Target, a bacterial molybdenum cofactor carrier (possibly one domain of it): MRTLARVISGGQTGVDQAALWAARDCGLAIGGWCPPGRGCDSGVIPLEFPLQETEHERSPDAPDVPRSQRTEWNVRDSDATLVIRSGKASHSDAATEEAATEEEPDLGTDWAVQCAARYERPLQVCDVGDPNAKEKIQQWLAGLPIRTLNVAGPGESTAPGIGRRAYELLRRVFEESDKRREGNGR

Starting minibinder, 63 residues: MVRIRVQRAGDGRLEALVVIEDDNGRAHAALLPVDADDDDPDDDVRRRLRRKGRRYARERLAR

Predicted complex (target, then binder):
């Protein structure tokens, strides 16, 4: 039985808003923490998103990372985190000793990964262009008791077009989750 | 895929962030400390953390 009931994010343009729109459009609850003032790159986060403002914009543990408190609290207040990346990075078994293995540094996404480690939350990463992304995410969701999912990834200003691509992917993921809840006809 | 990053924690100590992704995109992230004296050279501490990170990843992947 699929247990996913709620999707949260930080409300930024791009992946964050795409996740909230896709979840809502598939009948899932939405929410999350956002910065004081509800800021995002396009101005103010759409008011239809029922996000709560954190007390501070920055976490004491990540003072140089924009919006780091809302990112930390969204990881803390979820069962698991899905990170969507804009690149088509190839996977490799080789160990890398430096942080430069990521195609493009994203301080917010990097901080979300560190928070997942700190809070010992399950973590799934996904390249939005991976043709198997839907199936990989669905298998992950089915294999864990995830009721509240946090979604993180780049904003539209960093990765133009990411919002549409993430929405299309997540719509497919969440629609298939709904079919499994209804005991789909295999 | 394994990524290891040596970084400063909020308390100023060096630590290693290890991120292990399998072919299905499942990832495990861990923060690994190391015991170090204040006068240990940073390069030596970073080298120890990289070794610790590689060992951790090897053991995790062998499961």
């Amino acid at each position: 039985m699929r247990t996913l009931a709620r999707v949260i994010s930080g409300g930024q343009t791009g992946v964050d808003q795409a996740a909230l729109w896709a979840a809502r459009d598939c009948g899932l609850a939405i929410g999350g923490w956002c910065p004081p003032g509800r800021g995002c790159d396009s101005g103010v986060i759409p008011l239809e998103f029922p996000l709560q403002e954190t007390e501070h914009e920055r976490s004491p543990d990540a003072p140089d990372v924009p919006r780091s408190q809302r990112t930390e609290w969204n990881v803390r207040d979820s069962d698991a985190t899905l990170v969507i990346r804009s690149g088509k990075a190839s996977h490799s078994d080789a160990a890398t000793e430096e942080a430069a293995t990521e195609e493009e540094p994203d301080l917010g996404t990097d901080w979300a990964v560190q928070c997942a480690a700190r809070y010992e939350r399950p973590l799934q990463v996904c390249d939005v262009g991976d043709p198997n992304a839907k199936e990989k995410i669905q298998q992950w969701l089915a294999g864990l008791p995830i009721r509240t999912l946090n979604v993180a990834g780049p904003g539209e200003s960093t990765a133009p077009g990411i919002g549409r691509r993430a929405y299309e992917l997540l719509r497919r993921v969440f629609e298939e989750s709904d079919k499994r809840r209804e005991g789909n006809g295999r | 895929m394994v990524r290891i990053r040596v970084q400063r924690a909020g308390d100023g100590r060096l630590e290693a962030l290890v991120v292990i992704e399998d072919d299905n995109g499942r990832a495990h992230a861990a923060l690994l400390p190391v015991d170090a004296d204040d006068d240990d050279p940073d390069d030596d501490v970073r080298r120890r953390l990289r070794r610790k990170g590689r060992r951790y990843a090897r053991e995790r992947l062998a499961r």

The site spans a target strand (Leu123 to Val125), nearby Arg85, a helix face (Asp110 to Arg118), Lys136 to Trp140 on another helix, and flanking loops. The binder's third strand pairs with the target strand through the backbones of Gly25 and Ala27, while its first two strands supply salt bridges and packing. All structures and binding outcomes here are computed, not measured.

## Variant 1: positions 24 and 27

Asn24 to Asp with Ala27 to Ile is predicted to weaken affinity relative to the starting design, which remains the current lead. No reliable pose emerges. Originally, Asn24's backbone hydrogen-bonds to target Gln124 and Ala27 lies against target Leu123. A branched isoleucine may crowd the paired strands, though the new charge could also contribute.

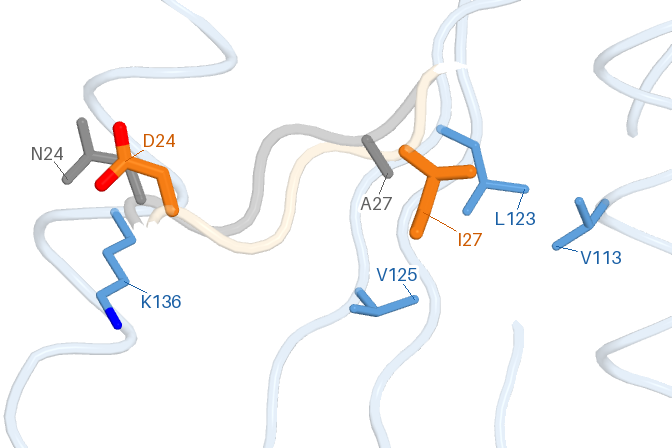
Ala27 to Ile and Asn24 to Asp near target Leu123, Val125 and Lys136, with old side chains gray, new ones orange and target residues blue. Only one of the repeated predictions is pictured each time, with dashes for its possible hydrogen bonds; the text counts only contacts that most of the models share.

## Variant 2: position 3

Arg3 to Gln is likely a wash for predicted binding, so the current lead stands. Arg3 sits near the like-charged target Arg85, which neutral glutamine only grazes. The pose shifts, but removing the apparent repulsion brings no gain.

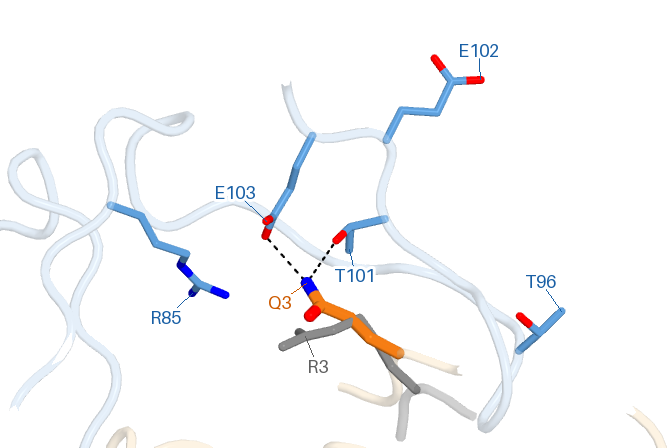
Arg3 to Gln near target Arg85 and Thr101.

## Variant 3: positions 3 and 15

The variant pairing Arg3 to Gln with Glu15 to Gln is modelled as affinity-preserving and is not kept. Gln3 makes no steady contact, and Gln15, unlike the detached glutamate, brushes target Gln114. Neither charge seems essential at this stage.

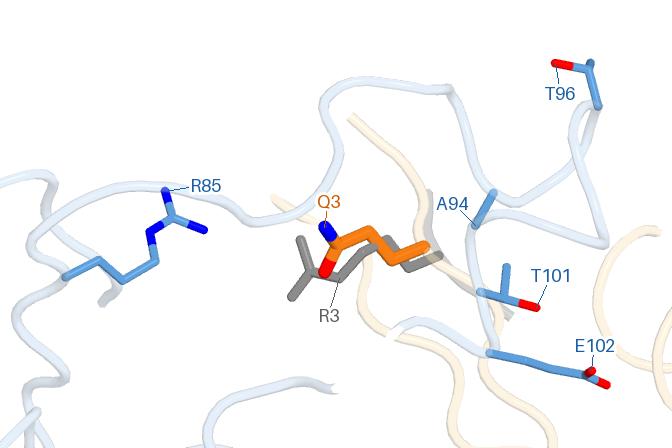
Arg3 to Gln near target Arg85, Thr96 and Glu102.

## Variant 4: positions 17 and 24

After Leu17 to His and Asn24 to Phe, predicted binding deteriorates sharply, with no dependable pose. Histidine puts a polar ring where leucine packs against target Gln114, and phenylalanine adds bulk to the loop beside target Gln124. Either could be responsible.

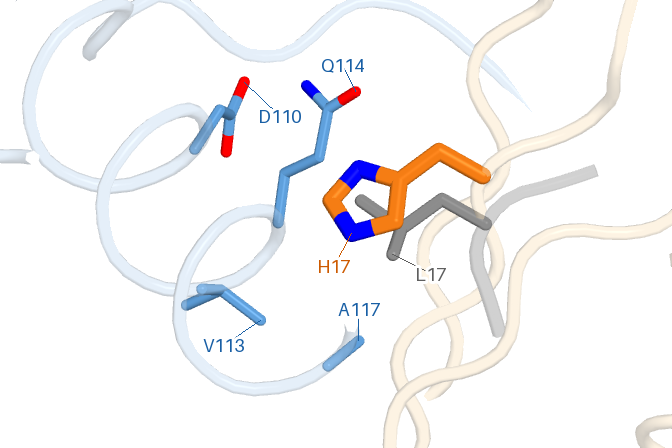
Leu17 to His near target Val113, Gln114 and Ala117.

## Variant 5: positions 7 and 31

Gln7 to Met with Leu31 to Ile improves predicted affinity, and the variant becomes the current lead. On the first strand, position 7 trades a hydrogen bond to target Gln114 for packing against it. On the third, position 31 moves from target Arg118 to Gln114 and Ala117. Together they plausibly give this helix face a better nonpolar cover.

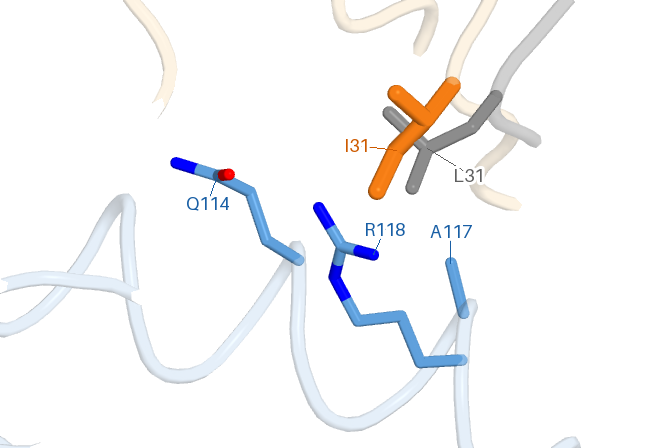
Leu31 to Ile near target Gln114, Ala117 and Arg118.

## Variant 6: positions 7 and 29

Met7 to Gln with Ala29 to Val is likely a major setback for modelled binding, and the pose becomes uncertain. Ala29 lightly touches target Val113, Ala117 and Leu123. Since the starting design docks with Gln7, suspicion falls on valine crowding that spot, although Met7's packing on target Gln114 is also given up.

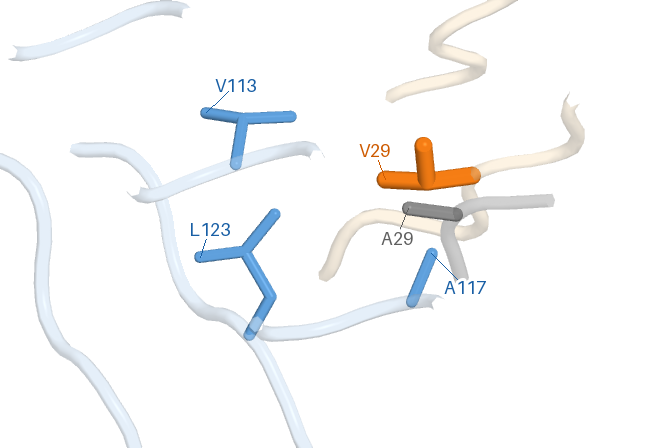
Ala29 to Val near target Val113, Ala117 and Leu123.

## Variant 7: positions 5 and 21

Arg5 to Leu with Glu21 to Lys is computed to be strongly affinity-lowering, leaving no trustworthy pose. The edits remove the partners for two salt bridges: Arg5 with target Asp110, and Glu21 with target Arg85. Lysine would also face a like charge, so lost charge complementarity is a reasonable explanation.

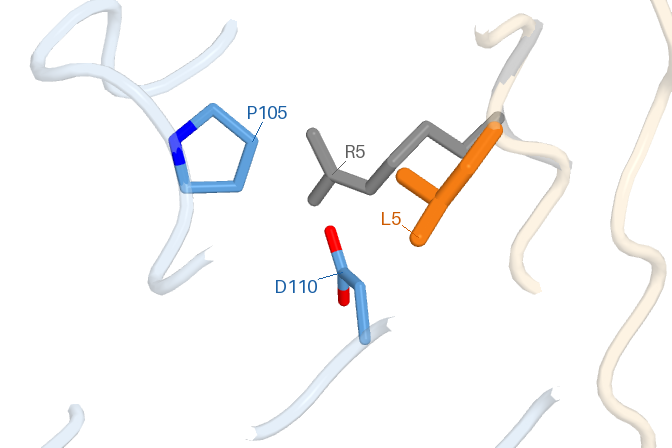
Arg5 to Leu, laid onto the current lead's pose, near target Pro105 and Asp110.

## Variant 8: positions 10 and 25

Predicted binding falls steeply after Gly10 to His and Gly25 to Tyr, and no pose is convincing. Gly10 skims target Asp61 and Pro63, while Gly25 hydrogen-bonds backbone to backbone with target Val125. A ring may not fit where the strands meet so closely, but histidine's share is unknown.

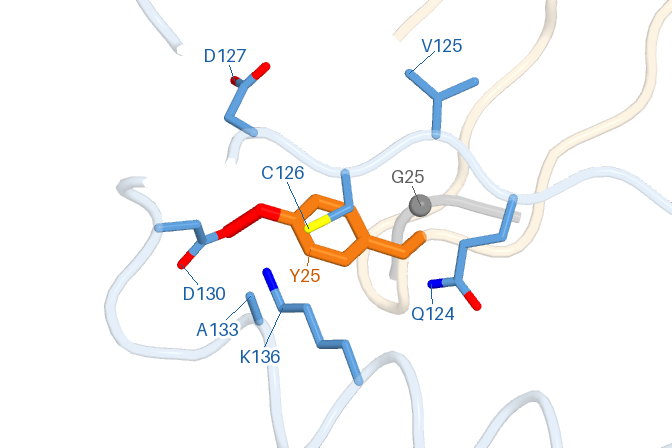
Gly25 to Tyr near target Gln124, Val125 and Lys136.

## Variant 9: positions 17 and 30

Leu17 to Phe with Ala30 to Asn greatly weakens predicted affinity, without a settled pose. Leu17 packs on target Val113 and Gln114, and Ala30 grazes target Ala117. Both rings tried at 17 accompany large losses, suggesting that leucine's shape matters, though neither is tested alone.

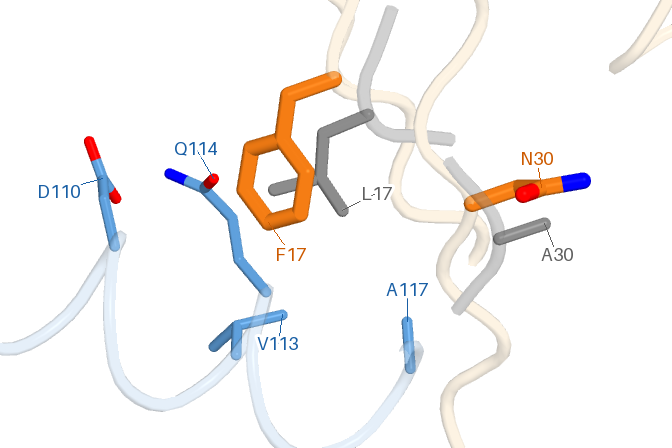
Leu17 to Phe and Ala30 to Asn near target Val113, Gln114 and Ala117.

## Variant 10: positions 5 and 24

Arg5 to Thr with Asn24 to Asp is likely a setback for predicted binding. The pose shifts, and short, neutral threonine only brushes target Thr101 and Asp110, losing the salt bridge and the packing on target Pro105. Asp24 keeps the backbone bond to target Gln124. Position 5 is the more visible suspect, but Asp24 also appears in the weaker variant 1.

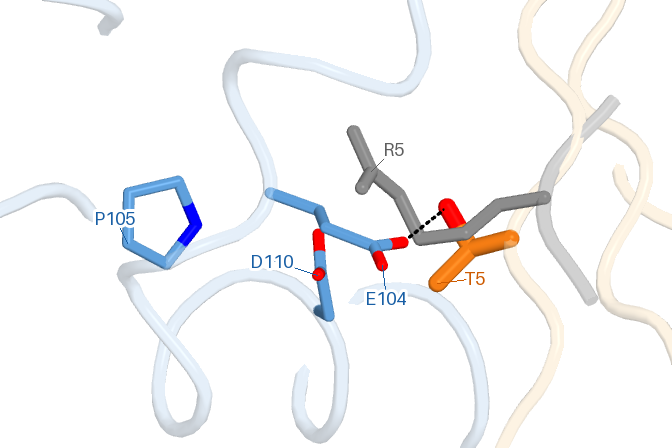
Arg5 to Thr near target Glu104, Pro105 and Asp110.

## Variant 11: positions 7 and 31

Met7 to Asp with Ile31 to Gln is modelled as severely affinity-lowering, with no credible pose. Polar groups replace both side chains covering target Gln114 and Ala117. They are probably costly to bury, and aspartate may also be repelled by target Asp110.

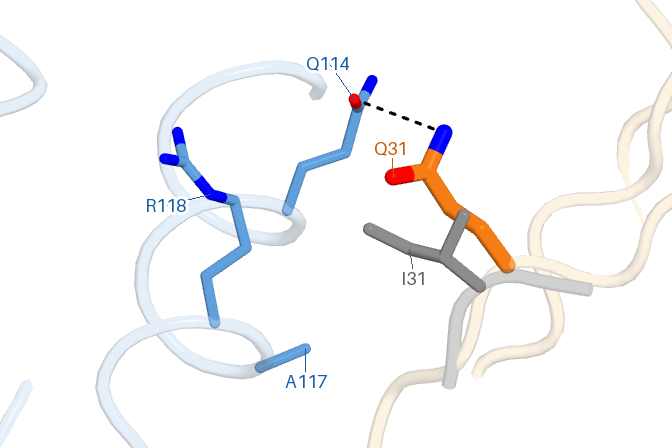
Ile31 to Gln near target Gln114, Ala117 and Arg118.

## Variant 12: positions 10 and 53

Predicted binding improves after Gly10 to Ala and Gly53 to Ala, and both enter the current lead. The added methyl at 10 turns a glancing touch on target Asp61 and Pro63 into packing. Position 53 stays clear of the target, but alanine may steady the binder's helix. Either effect could help.

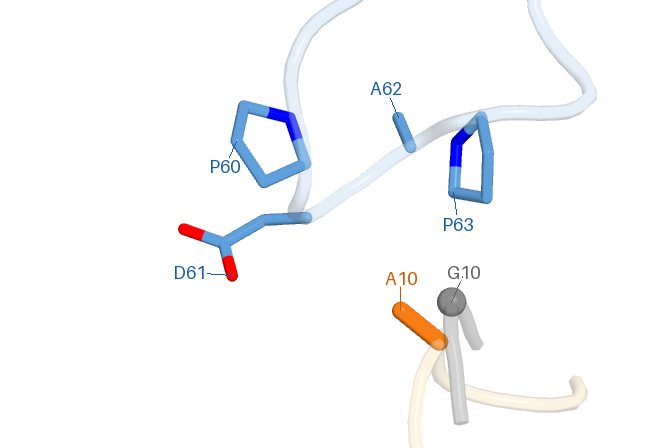
Gly10 to Ala near target Pro60, Asp61 and Pro63.

## Variant 13: positions 7 and 27

Met7 to Tyr with Ala27 to Val weakens predicted affinity. Tyr7 both packs on and hydrogen-bonds to target Gln114, and Val27 keeps its strand pairing while adding packing on target Val125. Binder Arg3 also gains a salt bridge to target Asp110, and binder Val19 packs on target Val113. These gains do not explain the loss, though both branched residues tried at 27 occur in weaker variants.

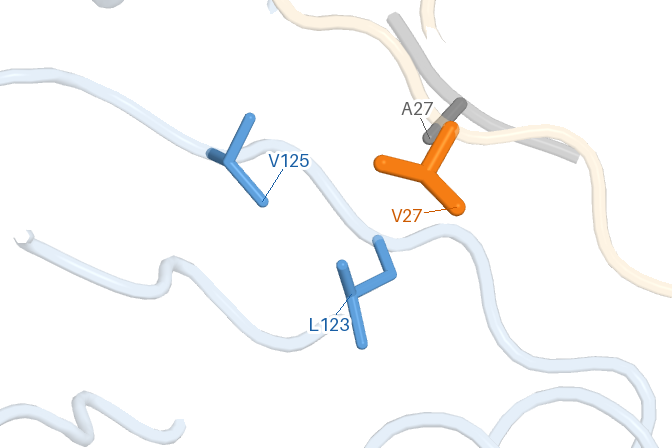
Ala27 to Val near target Leu123 and Val125.

## Variant 14: positions 3 and 60

Arg3 to Lys with Arg60 to Tyr is likely an improvement in modelled binding, and becomes the current lead. Lys3 still sits near the like-charged target Arg85, and position 60, on the binder's helix, makes no steady target contact before or after. The contacts offer no explanation.

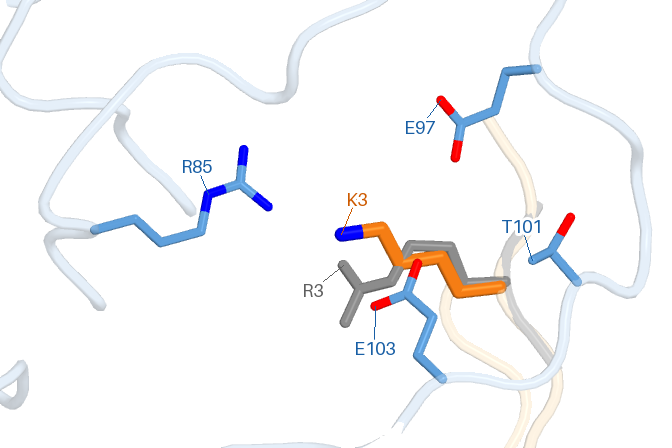
Arg3 to Lys near target Arg85, Glu97 and Glu103.

## Variant 15: positions 2 and 19

Val2 to Leu with Val19 to Ser is computed to be strongly affinity-lowering. Position 2 loses its faint touch on target Glu98 and Ala100, while Ser19 grazes target Val113 as valine did. Such small contact changes hardly account for the drop. Removing two strand-favoring valines may instead weaken the binder's sheet.

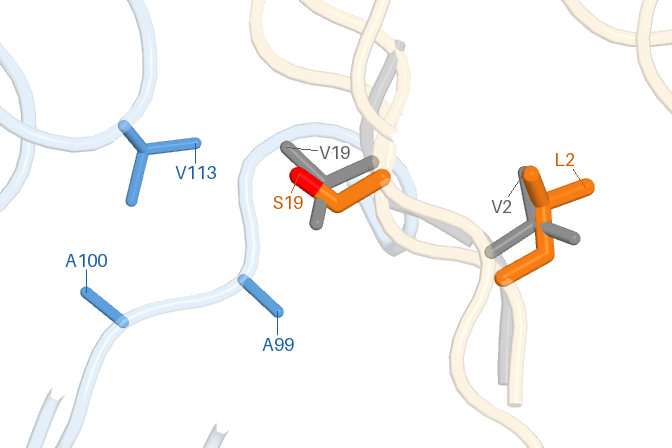
Val2 to Leu and Val19 to Ser near target Ala99, Ala100 and Val113.

## Variant 16: positions 5 and 26

Predicted binding deteriorates after Arg5 to Lys and Arg26 to Gln. Lys5 retains the salt bridge to target Asp110, and Gln26 retains the backbone bond to target Gln124 and packing on target Trp140. The contacts leave the cause open, although arginine's broad, flat charged group may suit either position better.

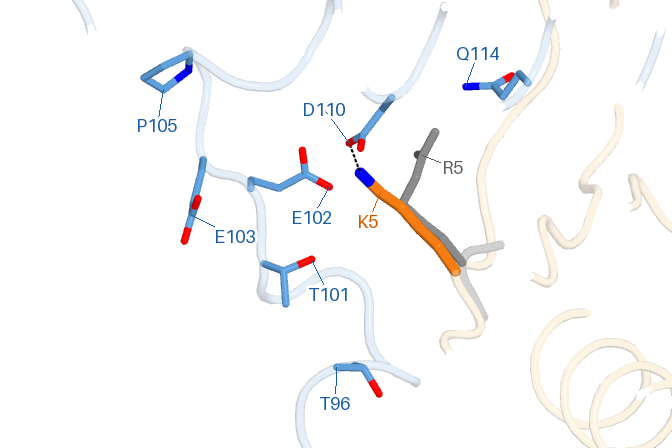
Arg5 to Lys near target Glu103, Pro105 and Asp110.

## Variant 17: position 4

Ile4 to Arg improves predicted affinity and is carried forward. Isoleucine brushes only target Thr101, whereas arginine also reaches lightly to target Glu98 and Ala100. Binder Leu17 loses its packing on target Val113. No salt bridge forms at position 4, so a broader attraction to this acidic loop is one possible reason for the gain.

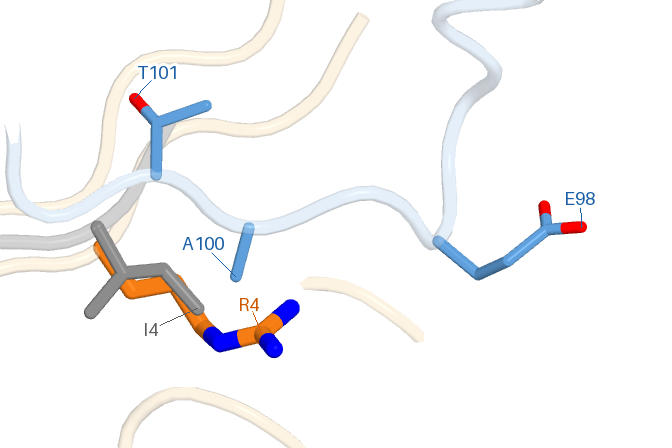
Ile4 to Arg near target Glu98, Ala100 and Thr101.

## What the predictions favor

Variant 17 is the best design overall, with a confidently modelled interface and predicted binding far better than the start. It carries Lys3, Arg4, Met7, Ala10, Ile31, Ala53 and Tyr60.

Final sequence: MVKRRVMRAADGRLEALVVIEDDNGRAHAAILPVDADDDDPDDDVRRRLRRKARRYAREYLAR

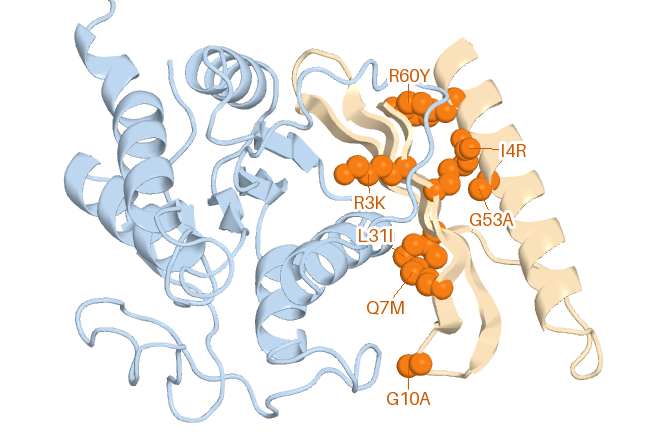
The final complex, with the target pale blue, the binder pale orange and side chains that differ from the start as orange spheres.

The predictions favor a binder whose residues 23 to 27 offer backbone hydrogen bonds to target Leu123, Gln124, Val125 and Lys136, with small Gly25 and Ala27 at the strand pairing and Arg26 against target Trp140. The target helix at Gln114, Ala117 and Arg118 suits nonpolar, ring-free side chains: binder Met7, Leu17, Ala29 and Ile31. Binder Ala10 adds a small contact with target Asp61.

Complementary charges surround this core. Binder Arg5 bridges to target Glu104 and Asp110, Glu21 to target Arg85, and Glu15, in the final model, to target Arg118. Arginine at binder position 4, beside the acidic loop, is the only gain traced to a single edit.

The warnings all come from paired edits and are therefore tentative. In the binder, the predictions disfavor extra bulk at 25, 27 and 29, rings at 17, polar groups at both 7 and 31, replacing Arg5 or Asn24, reversing the charge at 21, and losing the strand valines at 2 and 19.